# Mutating a minibinder against an Anaerotignum helix-turn-helix protein

The target was a helix-turn-helix domain-containing protein from Anaerotignum.

Target sequence: MFVFVLLYLAQQEQAHKKVFQKDLEQEFQISKATVSRMLSRMEKKNLVRRKGNGEDARFKWIIMTAYSRKMIPDLKKAEEQLECTVLDGFSKKDKDVLLSCIAKMEHNLLKSNK

Starting binder sequence: VEALKQSAYRNAFRADVAIDRAYNGNADDDVDDDSADLAAAVAGMSPPELLEKARELSITAQILRLLYRIAKRLESQ

Structure prediction before any mutation:
Amino acid sequence: MFVFVLLYLAQQEQAHKKVFQKDLEQEFQISKATVSRMLSRMEKKNLVRRKGNGEDARFKWIIMTAYSRKMIPDLKKAEEQLECTVLDGFSKKDKDVLLSCIAKMEHNLLKSNK
Amino acid sequence: VEALKQSAYRNAFRADVAIDRAYNGNADDDVDDDSADLAAAVAGMSPPELLEKARELSITAQILRLLYRIAKRLESQ
Repeated sequence: MFVFVLLYLAQQEQAHKKVFQKDLEQEFQISKATVSRMLSRMEKKNLVRRKGNGEDARFKWIIMTAYSRKMIPDLKKAEEQLECTVLDGFSKKDKDVLLSCIAKMEHNLLKSNK
Repeated sequence: VEALKQSAYRNAFRADVAIDRAYNGNADDDVDDDSADLAAAVAGMSPPELLEKARELSITAQILRLLYRIAKRLESQ
């Protein structure tokens, strides 16, 4: 789970967007209590910090630490290498069929509400 | 493609819950609604069974994320 959170934080930072706890609740579809516990665990591992003005936690946003920022290039590279590796040897027609199959999988997930 | 992403997140979260239960025996009983259905599904599992469940959930999450990323890549071509 933490890797997905870090990649989300990196994506939002590249888009110049601040990430508040409410944004994590919405993106990951988990409760406020669950996000708070997850963030505390990530802070203990020096992966994230809270930043902001004043004392009100509702106006604080979540940022990566220098430690976790150093991980992001390697995580992105590994992800891109895997994508290229699994698609090796696929023609354009094969990729069109694959995309259609993936769309069917997504449709089935939506019917199951999962 | 958002359903694939959300399913990846949910499987990764469930894997974390199973790992936590294997090592801590559900020591944090203040479990919110997000983990309640998994806690019921793995009730009575031994630590080795919980770790195998976590491995299955983690692999499923990685596959779903890969499918999401492939779809995003192909849609942008």

All structures and changes in binding were predicted by computer, not measured experimentally.

1. The binder mutation L74D was predicted to destabilize the complex relative to the starting design. In the binder's third helix, L74 had rested against target K95 and L99; with aspartate there, the binder could not be placed reliably on the target. A short, charged side chain was probably a poor partner for a leucine and the hydrocarbon stem of a lysine. L74 was kept.

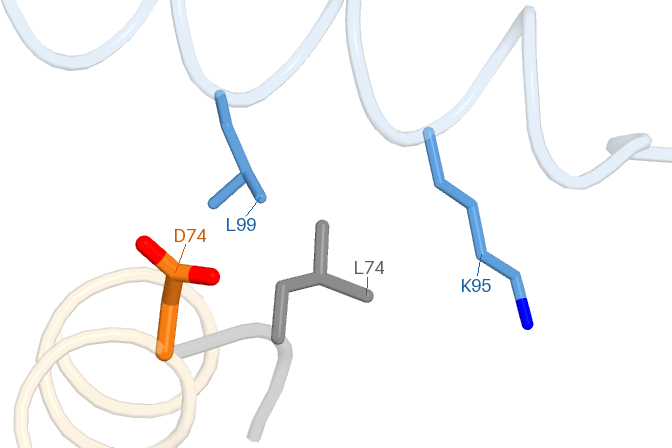
Binder mutation L74D, with the old side chain in gray, the new one in orange and target K95 and L99 in blue. Here and below, any dashes link polar atoms that lie close in one sampled model; a bond that most other predictions lack is treated as absent in the text.

2. A61S was predicted to leave the stability of the complex about the same. Binder A61, also in the third helix, lay against the ring of target F4, whereas serine only grazed it. Loosening this small nonpolar contact apparently cost little, and the starting design remained the best so far.

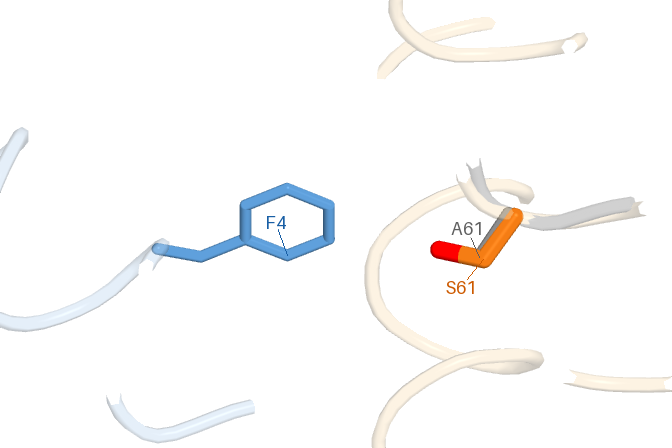
Binder mutation A61S beside target F4.

3. The D33E mutant showed no appreciable change in predicted stability. The mutation lengthened an acidic side chain in the binder's second helix, but neither version made a consistent contact with the target. It was not adopted.

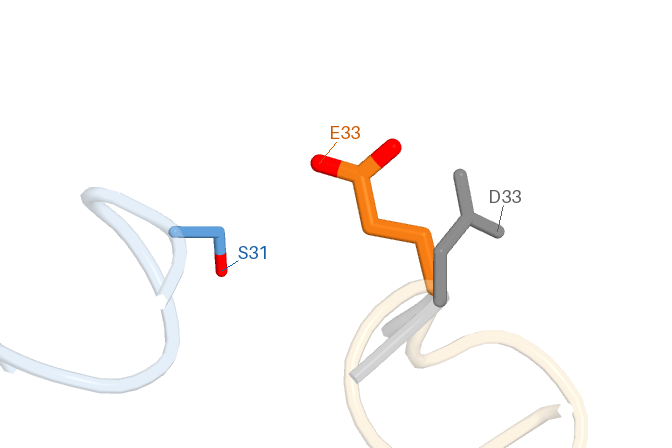
Binder mutation D33E, shown with target S31.

4. D20R/V31D was predicted to stabilize the complex. In the binder's first helix, D20 had formed a salt bridge with target R41. The new arginine lay against R41 instead, bringing two positive charges together, while binder loop position 31 had no lasting target contact as either valine or aspartate. Arginines can stack despite their like charges, but these contacts did not explain the gain, and neither mutation was tested alone. The double mutant became the best design so far.

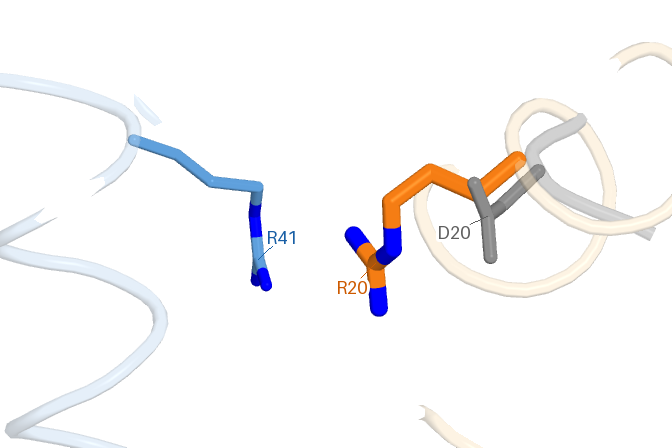
Binder mutation D20R next to target R41.

5. A3R/L74Q was predicted to destabilize the complex severely. Binder A3, in the first helix, had made a backbone hydrogen bond to target E106 and nestled against E106 and L110, while binder L74 had touched target K95, L98 and L99. The mutant gave no trustworthy bound arrangement. Because the same had happened with L74D, position 74 probably needed a hydrophobic side chain, although a bulky arginine at position 3 may also have contributed. Both mutations were dropped.

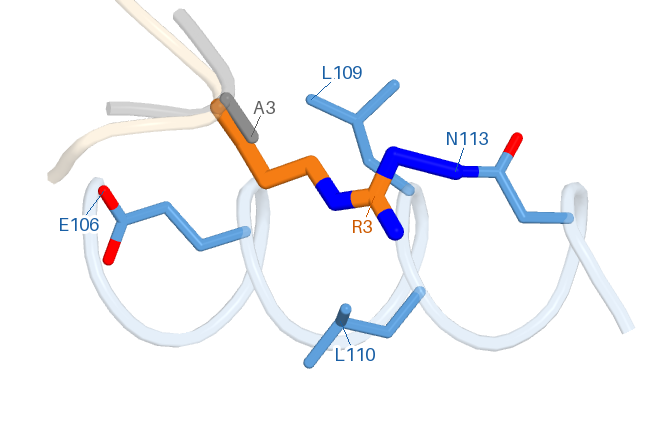
Binder mutation A3R with target E106, L109, L110 and N113.

6. With E2R/F13Y, predicted stability was essentially unchanged. Binder position 2 hydrogen-bonded to target E106 through the backbone, an interaction that survived the reversal of side-chain charge. Further along the first helix, tyrosine at position 13 met target M1 and T34 just as phenylalanine had. Neither mutation was carried forward.

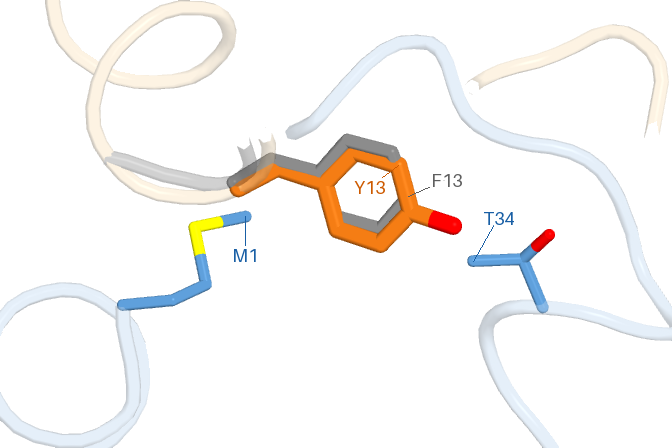
Binder mutation F13Y beside target M1 and T34.

7. E2P was predicted to stabilize the complex. Proline, at the start of the binder's first helix, gave up that position's backbone hydrogen bond to target E106 and only brushed the residue. Its neighbors' contacts changed too: binder V1 lost its backbone hydrogen bond to E106, binder A3 and L4 stopped leaning on E106, and L4 gained a backbone hydrogen bond to it. Proline restricts the backbone and often suits a helix's first turn, so it may have set the helix tip more favorably against the target's glutamate. E2P joined the best design so far.

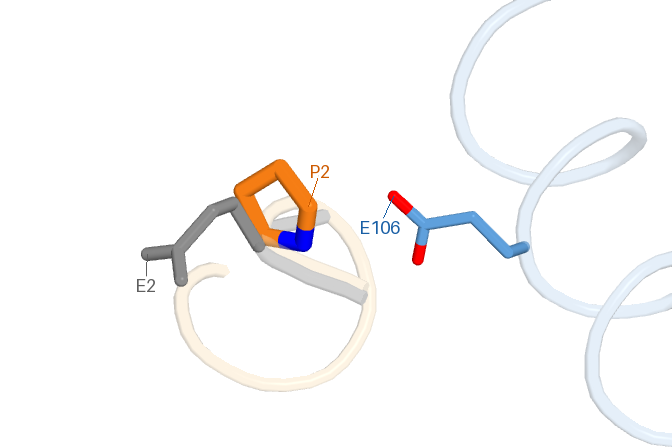
Binder mutation E2P near target E106.

8. The D33E/L38I mutant was predicted to form a more stable complex. Both positions lay in the binder's second helix, where E33 now just reached target S31 and position 38 still had no regular contact with the target. In the preceding loop, binder D29 gained a salt bridge with target R41, suggesting an indirect benefit from a local adjustment. D33E alone had been neutral in the starting design and L38I was never tested alone, so neither could be given the credit. Both were carried forward.

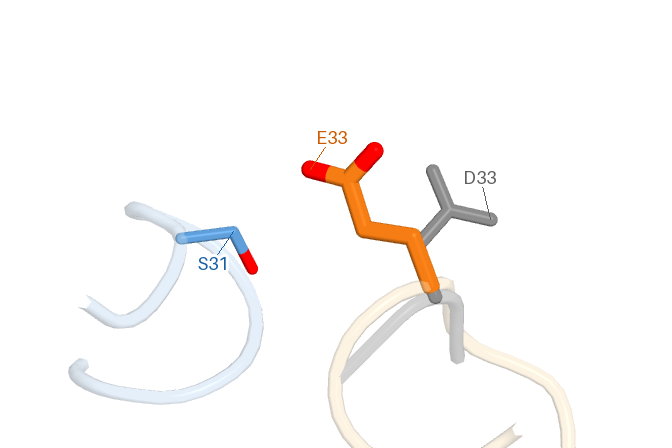
Binder mutation D33E alongside target S31.

9. P2E/A27D was predicted to destabilize the complex. Returning glutamate to binder position 2 restored the earlier contacts around target E106 and removed the backbone hydrogen bond from binder L4. Binder loop position 27 made no persistent target contact before or after, and binder D32 no longer lay against target R37. Undoing the proline's benefit was the likeliest cause, though a cost from A27D could not be excluded. The mutant was discarded.

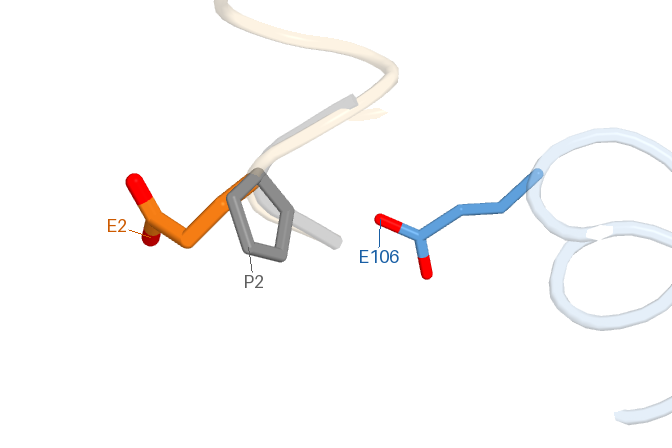
Binder mutation P2E near target E106.

10. F13Y on its own was predicted neither to stabilize nor to destabilize the complex. Either aromatic ring sat against target M1 and T34, and the added hydroxyl gained no hydrogen bond to the target. Packing between binder D32 and target R37 disappeared here without an evident penalty, suggesting that it mattered little. The binder retained F13.

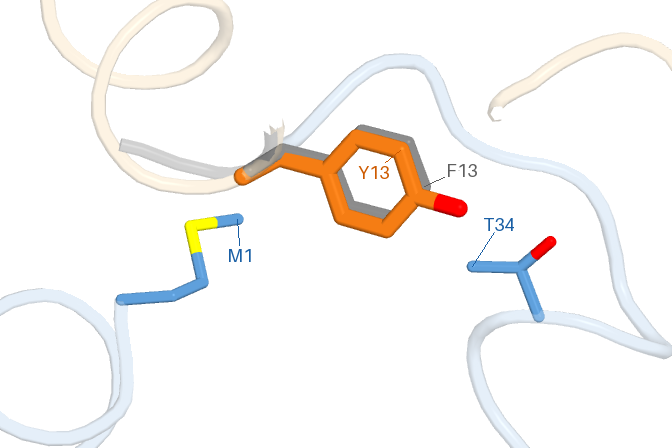
Binder mutation F13Y with target M1 and T34.

11. K72V/E75Q made little difference to the predicted stability of the complex. In the binder's third helix, position 72 had no consistent target partner as lysine or valine, and glutamine at position 75 touched target L99 as glutamate had. Binder D32 again lost its packing against target R37. The best design so far stood unchanged.

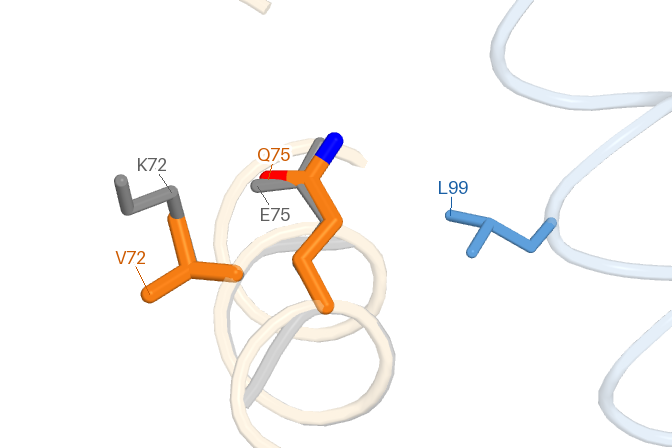
Binder mutations K72V/E75Q, shown with target L99.

12. E75Q alone was also predicted to be neutral. Glutamine has nearly the same length and shape as glutamate, and it preserved the contact with target L99. The negative charge at binder position 75 therefore seemed dispensable, but removing it offered no advantage, and E75 stayed.

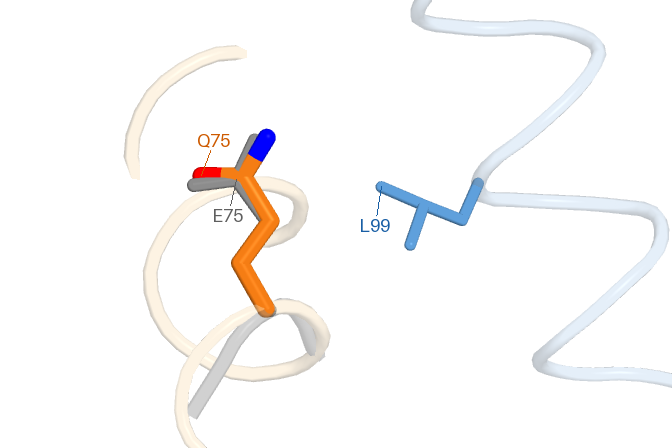
Binder mutation E75Q beside target L99.

13. Combining P2E/A61S was predicted to destabilize the complex. The tip of the binder's first helix reverted to its earlier contacts with target E106, losing the backbone hydrogen bond from binder L4. Serine 61 only skimmed target F4, and binder L74 lost contact with target L98. Since A61S had been neutral earlier, the result again pointed toward the loss of proline. Neither mutation was kept.

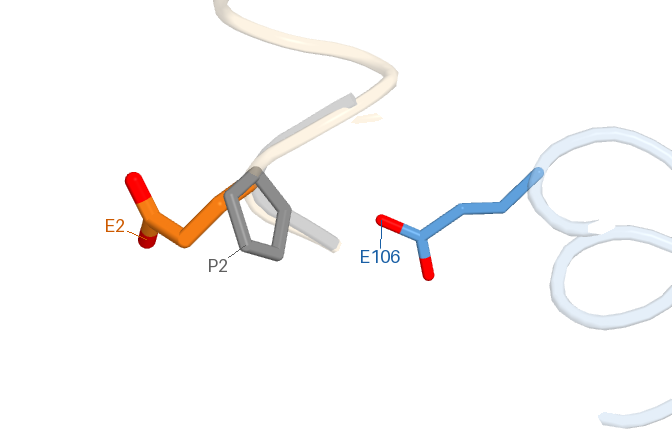
Binder mutation P2E alongside target E106.

14. For A12H/E75D, a large destabilization was predicted. Binder A12, in the first helix, had fitted against target M1 and F4. Histidine kept both contacts and added a hydrogen bond to the M1 backbone, while the shorter aspartate at position 75 still reached target L99. Elsewhere, binder L66 gained contact with target V86, but binder V1, D32 and A61 lost their packing against target E106, R37 and F4, respectively. The larger residue at position 12 may have disturbed the fit around F4, although E75D could have shared the blame. The pair was rejected.

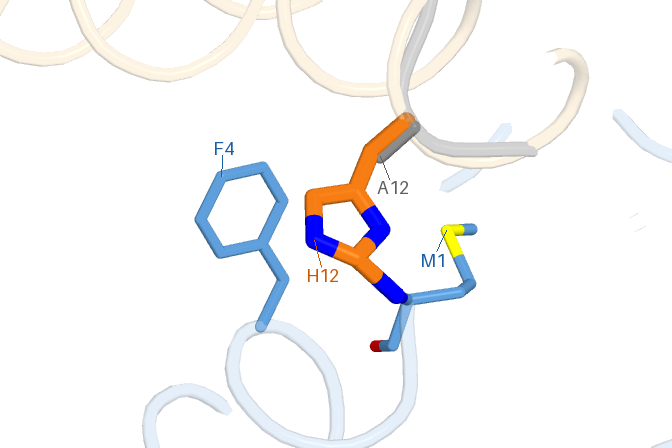
Binder mutation A12H with target M1 and F4.

15. A61S, made alone in the best design so far, left predicted stability much as it was. Serine again made only glancing contact with target F4, and binder D32 ceased to lie against target R37. This result strengthened the inference that P2E had caused the loss in mutant 13. The binder kept A61.

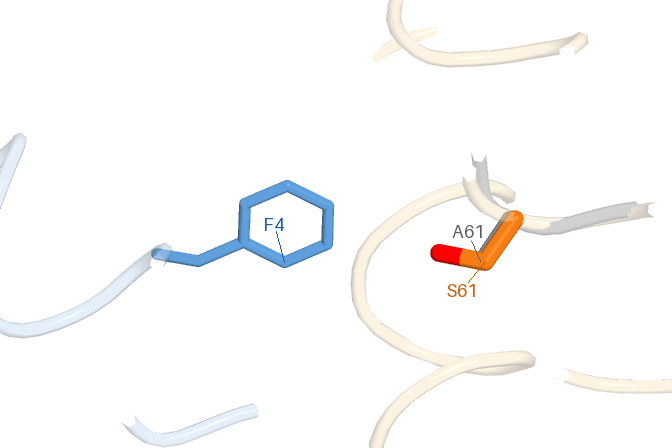
Binder mutation A61S next to target F4.

16. A12I/A71V was predicted to destabilize the complex greatly. Isoleucine 12 still met target M1 and F4, and valine 71, in the binder's third helix, touched target L99 in addition to I102. Binder L66 gained contact with target V86, while binder D32, A61 and I70 lost their packing against target R37, F4 and I102, respectively. Both new side chains were bulkier and less favorable in helices than alanine, so they may have shifted closely fitted helices. The resemblance to mutant 14 implicated position 12 without isolating it. Both alanines were retained.

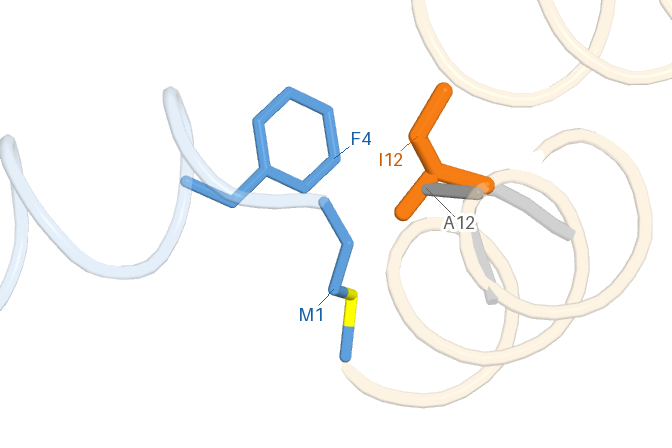
Binder mutation A12I beside target M1 and F4.

The best design overall was mutant 8, which carried E2P/D20R/V31D/D33E/L38I. It was predicted to form a far more stable complex than the starting design, with a confidently modelled interface.

Final binder sequence: VPALKQSAYRNAFRADVAIRRAYNGNADDDDDEDSADIAAAVAGMSPPELLEKARELSITAQILRLLYRIAKRLESQ

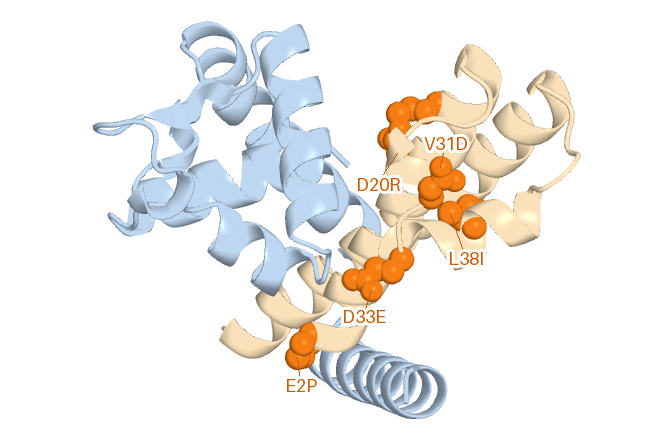
The final complex, with the target in pale blue, the binder in pale orange and side chains that differ from the start as orange spheres.

The predictions favored a binder that covered the target's nonpolar patches with hydrophobic side chains. Binder L74 lay against target K95, L98 and L99, and binder L67, I70 and A71 gathered around target I102. Binder Y9, A12 and A61 met target F4, while either phenylalanine or tyrosine served at binder position 13. Proline at binder position 2, where the first helix's backbone approached target E106, was the one predicted gain traced to a single mutation.

Complementary polar contacts surrounded these patches, though they were not tested directly. Binder K5 paired with target E27, and binder R65, R69 and R73 with the acidic patch of target E79 and E83. Binder D29 and D32 paired with target R41 and R37, and binder D34 hydrogen-bonded to target S31 and T34. Near this acidic stretch of the binder, the predictions favored D20R/V31D and D33E/L38I as pairs.

The predictions disfavored charged or polar replacements for binder L74, a return to glutamate at position 2, and mutants that enlarged the alanines at positions 3, 12 or 71, although each enlargement came with a second mutation. At those closely fitted sites, they favored keeping side chains small, even when a larger one added a contact.